# Refining a nanobody against cellulose synthase subunit D

The starting design was a 115-residue nanobody that sat with all three binding loops against cellulose synthase subunit D from Asaia. The structures and binding effects described here were all predicted by a model, and experiments might show something different.

Target: MISPDFSLFIHSLATELELQAGAEESDALLYSVGRRMADRLPLPACETTAAFELECNANLALIGWGQFSLGFDAQKNALHLSLHDFPRTGALGKPAGTWLAGFYNGLITGWFSQMGETVKLRRVATSESLTITFLVDAGS

Starting nanobody: QLQLVESGGGLVQAGGSMRLSCAASRNSFLYIMGWHRQAPGKQRELVAKILDETTDYADSVKGRFTISRDNTKNTVYLQMNSLKVEDTAVYYCAAWLSNPSTTYWGQGTQVTVSS

Predicted structure:
């Protein structure tokens, strides 16, 4: 009938995680959470960037965790990806979005790995306040 | 991991045309693919690049060169028209994401344009 509201709990958990462990360890933990969730949300085979983007968004829509877009920045000669419309609860910590960035890093890196690509996502600053942006680097 | 093999180079007269091919050893759709060239005594320079349908070209080749891809063959092409002696170089196929220090390179193919 009425579903539990996890908003206060999630916010409190994120705050306490950062307080107890610091930002670096919190990021690493949430990266591992992201990787584990990617394993539970497998992608079908993808043969184009458009197909990869579509299937990642299908999984995100299934769980209600935002939108993923993948783009090529010709001036920076770089492949980048952006997350937006992510859960308000996950976005509201201090610093806002930090633990979400770690989680999405793990999730998306996990999906790249399912396509046979080892990547490293490097977070970059953006002028849009409700967007998390990564540059996609080759891993190693 | 990702191997790139160029083909199609050789000798051509100025004003002529040539097509280079670069076959990837596996699906590389997430990689930016491109062609660089290096003339004797010069630094390697980017000539053209492609990701999905987005292309970009060095100013010196705009309007003359066209990059394209065939995902069913994991192959990228460089169509070179109106060739000039200055286009003489070793042409290298490359694949990268955002960090160029982890770029995959082919072994190169010589293109020689005679007057």
């Amino acid at each position: 009938m009425i579903s539990p509201d996890f908003s206060l709990f999630i916010h409190s958990l994120a705050t306490e995680l950062e307080l107890q462990a610091g930002a670096e360890e919190s990021d690493a933990l949430l990266y591992s959470v992201g990787r584990r969730m990617a394993d539970r949300l497998p992608l079908p085979a993808c043969e184009t960037t458009a197909a990869f983007e579509l299937e990642c968004n299908a999984n995100l829509a299934l769980i209600g965790w935002g939108q993923f877009s993948l783009g090529f920045d010709a001036q920076k000669n770089a492949l980048h990806l952006s997350l937006h419309d992510f859960p308000r609860t996950g976005a509201l910590g201090k610093p806002a979005g930090t633990w979400l960035a770690g989680f999405y890093n793990g999730l998306i890196t996990g999906w790249f790995s399912q396509m046979g690509e080892t990547v490293k996502l490097r977070r970059v600053a953006t002028s849009e306040s409700l967007t998390i942006t990564f540059l996609v680097d080759a891993g190693s | 991991q990702l191997q790139l093999v160029e083909s199609g180079g050789g000798l051509v007269q100025a004003g002529g045309s040539m097509r280079l091919s670069c076959a990837a050893s596996r699906n590389s759709f997430l990689y930016i693919m491109g062609w660089h060239r290096q003339a004797p005594g010069k630094q390697r320079e980017l000539v053209a690049k492609i990701l999905d349908e987005t292309t970009d070209y060095a100013d010196s080749v705009k309007g003359r060169f066209t990059i394209s891809r065939d995902n069913t063959k994991n192959t990228v092409y460089l169509q070179m028209n109106s060739l000039k002696v200055e286009d003489t170089a070793v042409y290298y196929c490359a694949a990268w994401l955002s960090n160029p220090s982890t770029t995959y390179w082919g072994q190169g193919t010589q293109v020689t344009v005679s007057s």

Residues were numbered sequentially along each chain, without an antibody scheme. In the nanobody's first loop, CDR1, F29 lay along target residues C46 to T49, while R26, L30 and Y31 gathered around target E117. In CDR2, K49, L51 and T54 met the target's F72. In CDR3, L97, S98 and N99 ran beside the target strand from V136 to A138. Each variant was made from the working design, the best found up to that point.

1. The first variant combined R to H at position 26, Y to I at 31, D to N at 52 and D to Y at 56. R26 had formed a salt bridge and Y31 a hydrogen bond with target E117, D52 had bonded to target T49, and D56 had no steady partner. Predicted binding was much weaker, and the model could not place the variant reliably. Disturbing several polar contacts together may have been responsible.

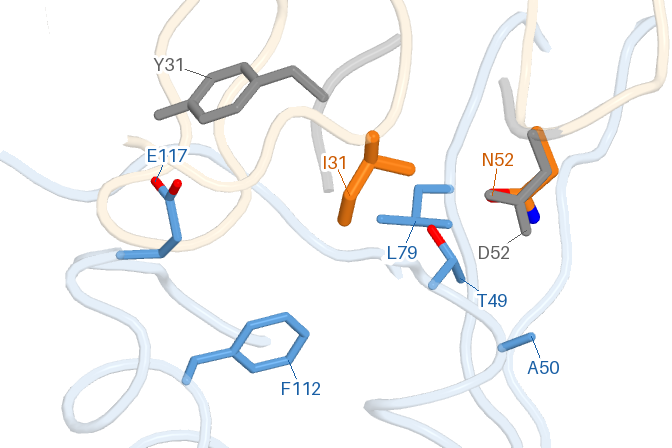
Replacements at 52 and 31, overlaid on the earlier pose near target T49 and E117, with old side chains gray, new ones orange and target residues blue. Only one of the repeated predictions is pictured each time, with dashes for its possible hydrogen bonds; the text follows the consensus of the predictions, so the two can differ.

2. F to Y at position 29 was paired with S to K at 98. F29 had rested along target C46 to T49, and S98 had hydrogen-bonded to the target backbone at L79 and V136. The variant came out far behind in the prediction, with no dependable placement. Lysine probably could not reproduce serine's short-range bonds, although the added hydroxyl at 29 may also have mattered.

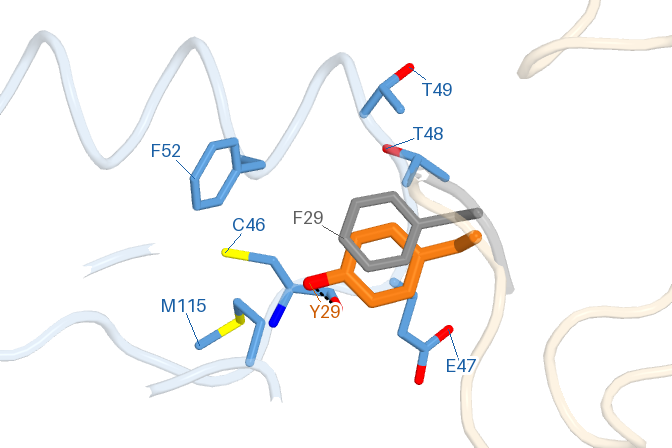
F to Y at position 29, beside target C46 to T49, F52 and M115.

3. Next came I to V at position 32 and D to Y at 56. I32 had touched target F72 and A78, whereas D56 had no regular contact. Predicted binding was weaker, and the binding geometry was uncertain. Valine, one carbon smaller, may have covered the target less well, but its effect could not be separated from the tyrosine's.

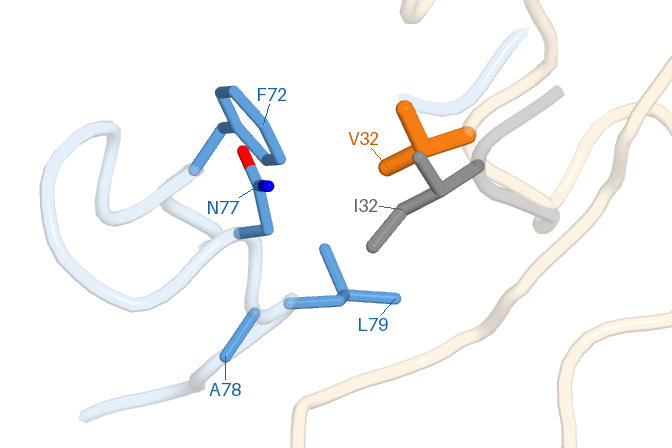
I to V at position 32, near target F72 and A78.

4. F to Y at position 29 was tried with S to L at 98, again altering the ring beside target C46 to T49 and the serine bonded to the target backbone. By the model, this variant was far less likely to bind, and no clear arrangement emerged. Leucine has no hydroxyl to offer the backbone, but the tyrosine shared with variant 2 remained another possible cause.

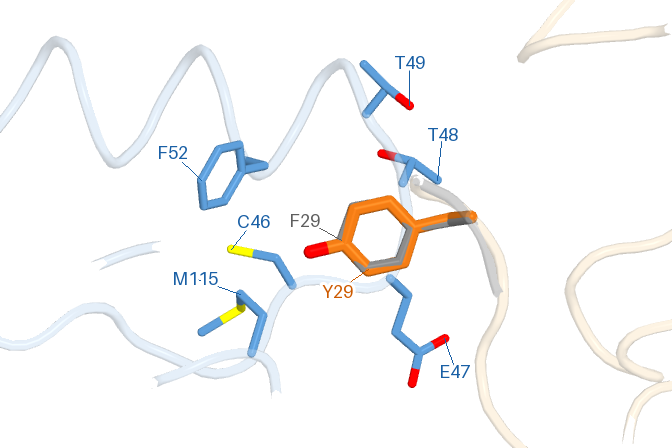
F to Y at position 29, overlaid on the earlier pose beside target C46 to T49.

5. A single replacement, I to T at position 32, altered the side chain touching target F72 and A78. The variant came out behind in the prediction and could not be positioned with confidence. Threonine is smaller and more polar than isoleucine, so this result and variant 3 suggested a need for nonpolar bulk here.

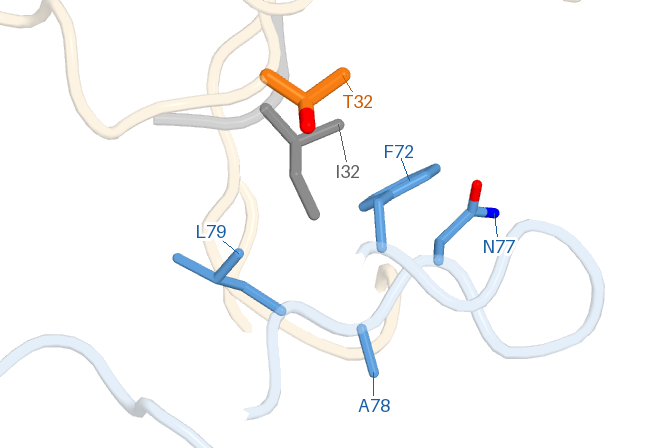
I to T at position 32, near target F72, N77, A78 and L79.

6. L to F at position 51 changed a residue that had leaned against target F72. The modelled interface improved, and this became the working design. F51 kept that contact and also reached target T49 and L79, although binder D52 lost its hydrogen bond to target T49. The larger ring probably filled this mostly nonpolar patch more completely.

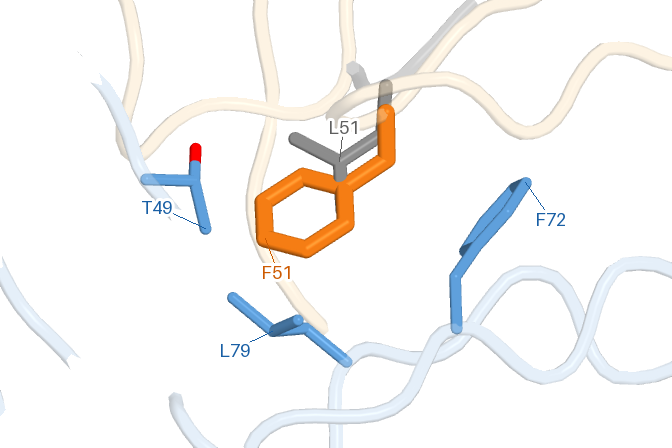
L to F at position 51, among target T49, F72 and L79.

7. K to M at position 49 accompanied F to K at 51. K49 had hydrogen-bonded to target N77 and the backbone of target A74, while F51 had spanned target T49, F72 and L79. Predicted binding weakened. M49 touched target F72 and A74 but made neither bond, and K51 bonded to target T49 but no longer reached L79. Moving the charge had apparently put each kind of chemistry where it was less useful.

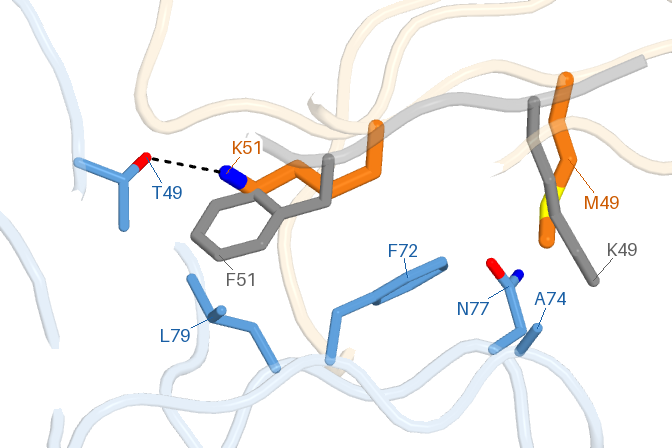
K to M at 49 and F to K at 51, near target T49, F72, A74 and N77.

8. This variant carried T to S at position 54 and S to H at 98. T54 had touched target F72, and S98 had bonded to the target backbone at L79 and V136. The modelled interface deteriorated. S54 kept its contact, while H98 met target A78 and L135 and bonded to target R122. That new bond seemingly did not repay the lost backbone bonds, though the change at 54 may have contributed.

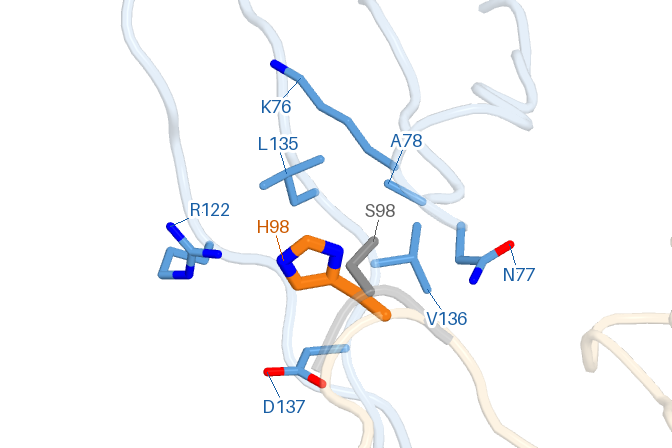
S to H at position 98, near target A78, R122, L135 and V136.

9. Four replacements came together: F to S at position 29, D to Y at 56, L to I at 97 and N to P at 99. On the target, the old residues had contacted C46 to T49, A74, V136 to A138, and D137 and A138, respectively. Predicted binding was much weaker, with no trustworthy placement. Plausible causes included the loss of the ring at 29 and proline's restriction of the CDR3 backbone.

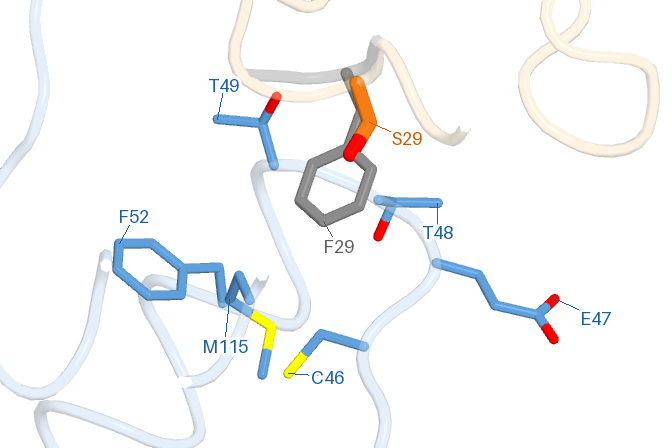
F to S at position 29, overlaid on the earlier pose beside target C46 to T49.

10. L to F at position 97 enlarged a side chain lying against target V136, D137 and A138. Predicted binding was essentially unchanged, and the replacement was not kept. F97 touched target D137 and A138, while target F52 and M115 exchanged contact with binder L30 for contact with binder F29. The gains and losses appeared to cancel.

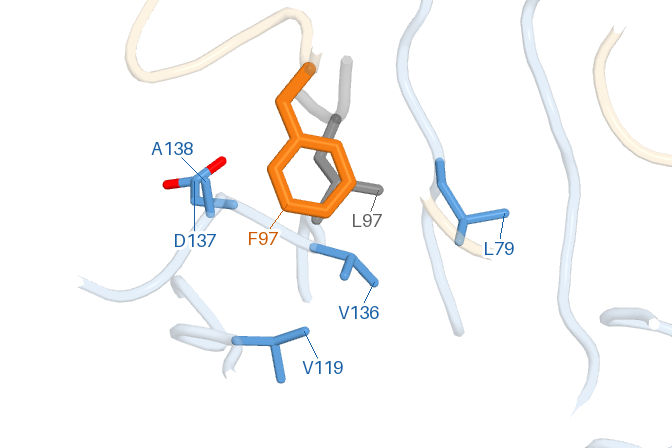
L to F at position 97, beside target V136, D137 and A138.

11. L to V at position 30 was combined with L to F at 97. L30 had touched target F52, F112 and M115, and L97 the target strand from V136 to A138. The pair came out ahead in the prediction and entered the working design. V30 met target L79, F112 and E117, and F97 added target V119. Nearby, binder F29 reached target F52 and F112, and binder S28 bonded to target E117 as Y31 let go. Since F97 alone had changed little, valine seemed to matter in this setting, perhaps by making room for the rings.

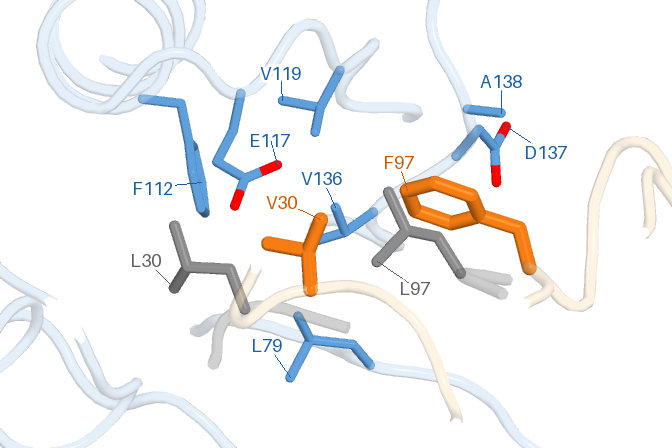
L to V at 30 and L to F at 97, near target L79, F112, V119 and A138.

12. The next variant introduced F to R at position 29, K to L at 49, W to Q at 96 and N to R at 99. F29 had nestled against target F52, F112 and M115. K49 had bonded to target A74 and N77, W96 had grazed that asparagine, and N99 had bonded to target D137 and A138. Binding became far less likely by the model, which found no reliable arrangement. Placing a charge among nonpolar residues at 29 was one likely cost among several.

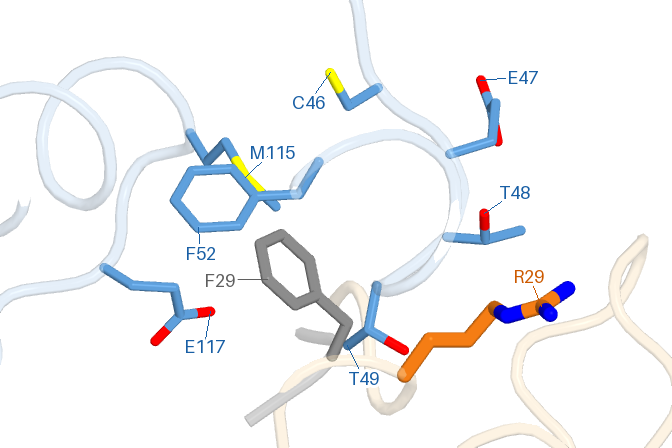
F to R at position 29, near target F52, M115 and E117.

13. N to Q at position 27 was joined by S to D at 28. N27 had only brushed target E47 and E117, whereas S28 had hydrogen-bonded to the latter. The variant fell far behind in the prediction, and its contacts could not be established. Aspartate probably replaced a favorable bond with repulsion between two negative charges, although it was not tested alone.

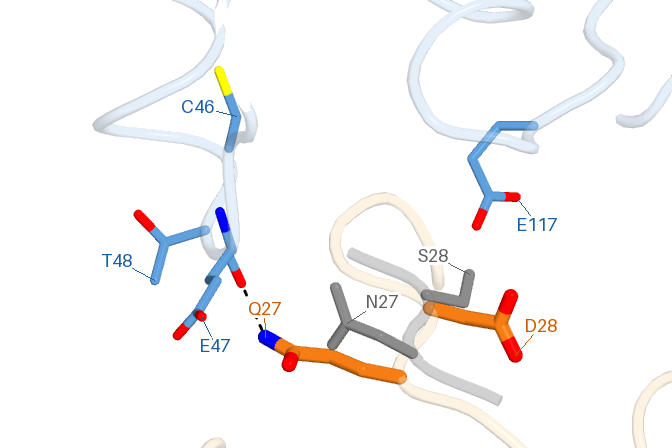
S to D at 28 and N to Q at 27, near target E47 and E117.

14. F to W at position 29 enlarged the ring that had contacted target E47 to T49, F52, F112, M115 and E117. The modelled interface deteriorated. W29 gained a hydrogen bond to the backbone of target C46 but lost target F112 and E117, and binder S28 also lost its bond to that glutamate. Tryptophan was perhaps too large to sit as phenylalanine had.

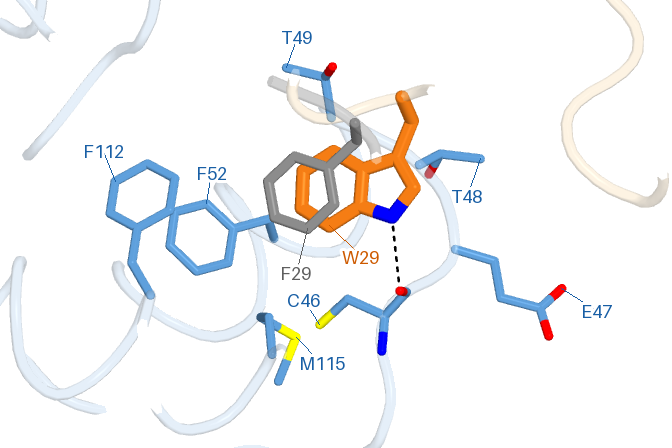
F to W at position 29, among target C46, F52, F112 and M115.

15. The replacements were S to P at position 28, D to E at 52, N to G at 99 and P to N at 100. The first three old residues had hydrogen-bonded to target E117, T49 and D137, respectively, and P100 had touched target A138. Predicted binding was far weaker, and the placement was unresolved. Altering hydrogen-bonding residues in all three loops was a likely reason.

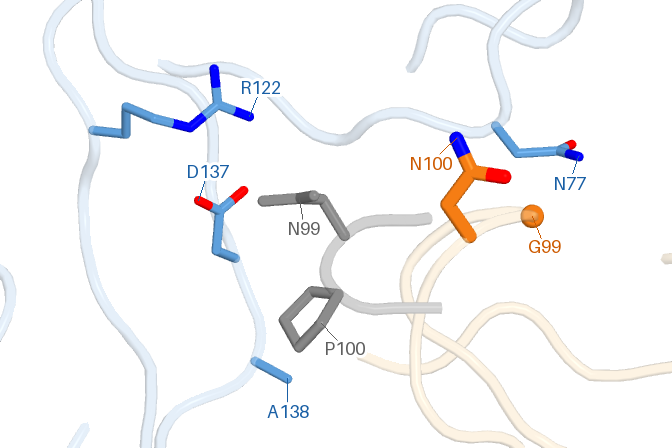
N to G at 99 and P to N at 100, overlaid on the earlier pose near target D137 and A138.

16. T to I at position 54 made a neighbor of target F72 more hydrophobic. The variant came out about level in the prediction, so the working design kept threonine. I54 made the same contact, as serine had in variant 8, suggesting that the contact did not depend on a particular side chain.

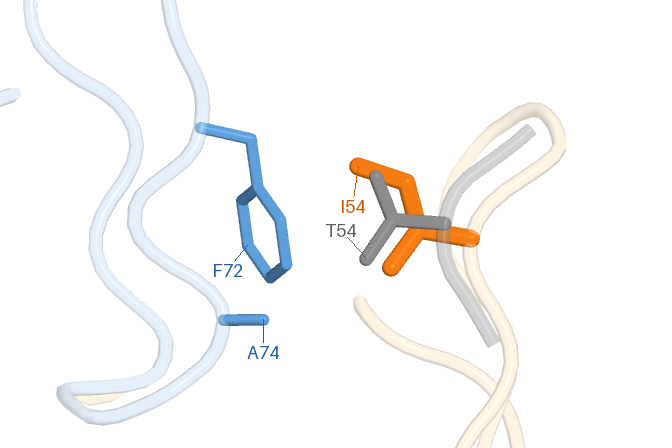
T to I at position 54, near target F72 and A74.

17. This variant combined V to L at position 30, Y to L at 31, W to S at 96 and P to G at 100. V30 had touched target L79, F112 and E117, and Y31 had no steady partner. W96 had grazed target N77, and P100 had rested on target A138. Predicted binding was stronger, and all four entered the working design. L30 met target F112, E117 and A138, while the other three made little or no contact. Binder D52 and framework N71 gained bonds to the target backbone at T49 and E47, respectively, and R26 lost its salt bridge. The loops may have settled differently, but the contacts singled out no one replacement.

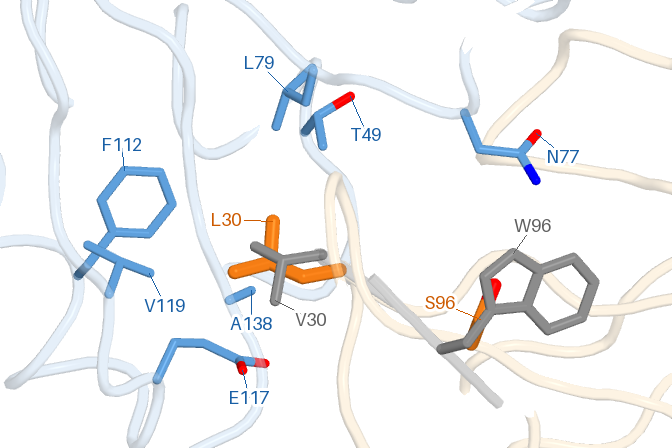
V to L at 30 and W to S at 96, near target N77, F112, E117 and A138.

18. R to N at position 26 was paired with F to Y at 97. R26 had only skimmed target E117 and S140, and F97 had lain against target A138 and G139. Predicted binding stayed about the same, and neither replacement was kept. N26 had no regular contact, and Y97 preserved the ring's contacts, suggesting room for a hydroxyl there.

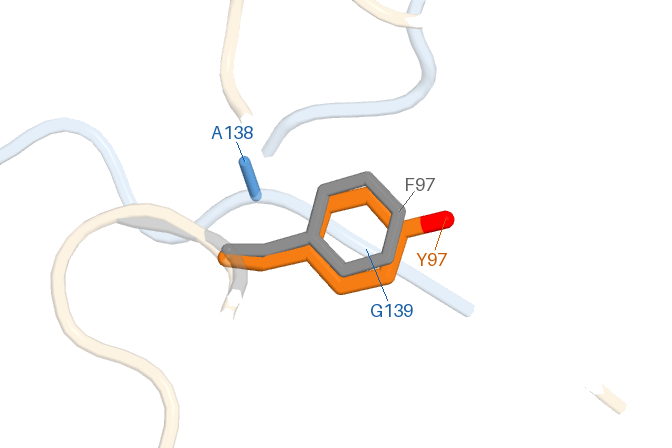
F to Y at position 97, beside target A138 and G139.

The best design overall was variant 17, which came out far ahead of the start in the prediction, although its interface was modelled with only moderate confidence. It carried Y to L at position 31, L to F at 51, W to S at 96, L to F at 97 and P to G at 100. Position 30 had returned to leucine.

Final nanobody: QLQLVESGGGLVQAGGSMRLSCAASRNSFLLIMGWHRQAPGKQRELVAKIFDETTDYADSVKGRFTISRDNTKNTVYLQMNSLKVEDTAVYYCAASFSNGSTTYWGQGTQVTVSS

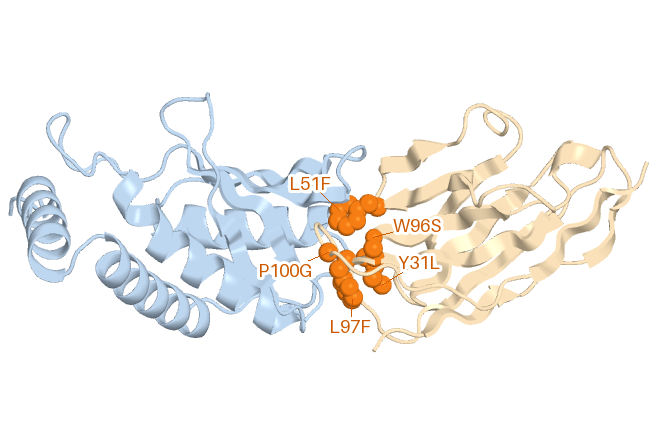
The final complex, with the target pale blue, the nanobody pale orange and side chains that differ from the start shown as orange spheres.

Against this target, the predictions favored well-fitted nonpolar side chains bordered by hydrogen bonds. Phenylalanine suited binder position 29, between the target's C46 to T49 stretch and its F52, F112 and M115. It also suited position 51, against target T49, F72 and L79. Isoleucine was preferred at 32, leucine or valine served at 30 depending on the other residues, and position 97 accommodated an aromatic ring. The favored polar residues were S28 for target E117, K49 for target A74 and N77, D52 for target T49, S98 for the target backbone at L79 and V136, and N99 for target D137. Position 54 appeared tolerant, as did 26 once its salt bridge had gone.

The predictions argued most directly against tryptophan at 29 and threonine at 32, each tested alone. With less certainty, because the replacements came in groups, they also discouraged a negative charge at 28, polar or charged residues at 29, lysine at 51, bulky residues at 98, and loss of the hydrogen-bonding side chains at 49 and 99.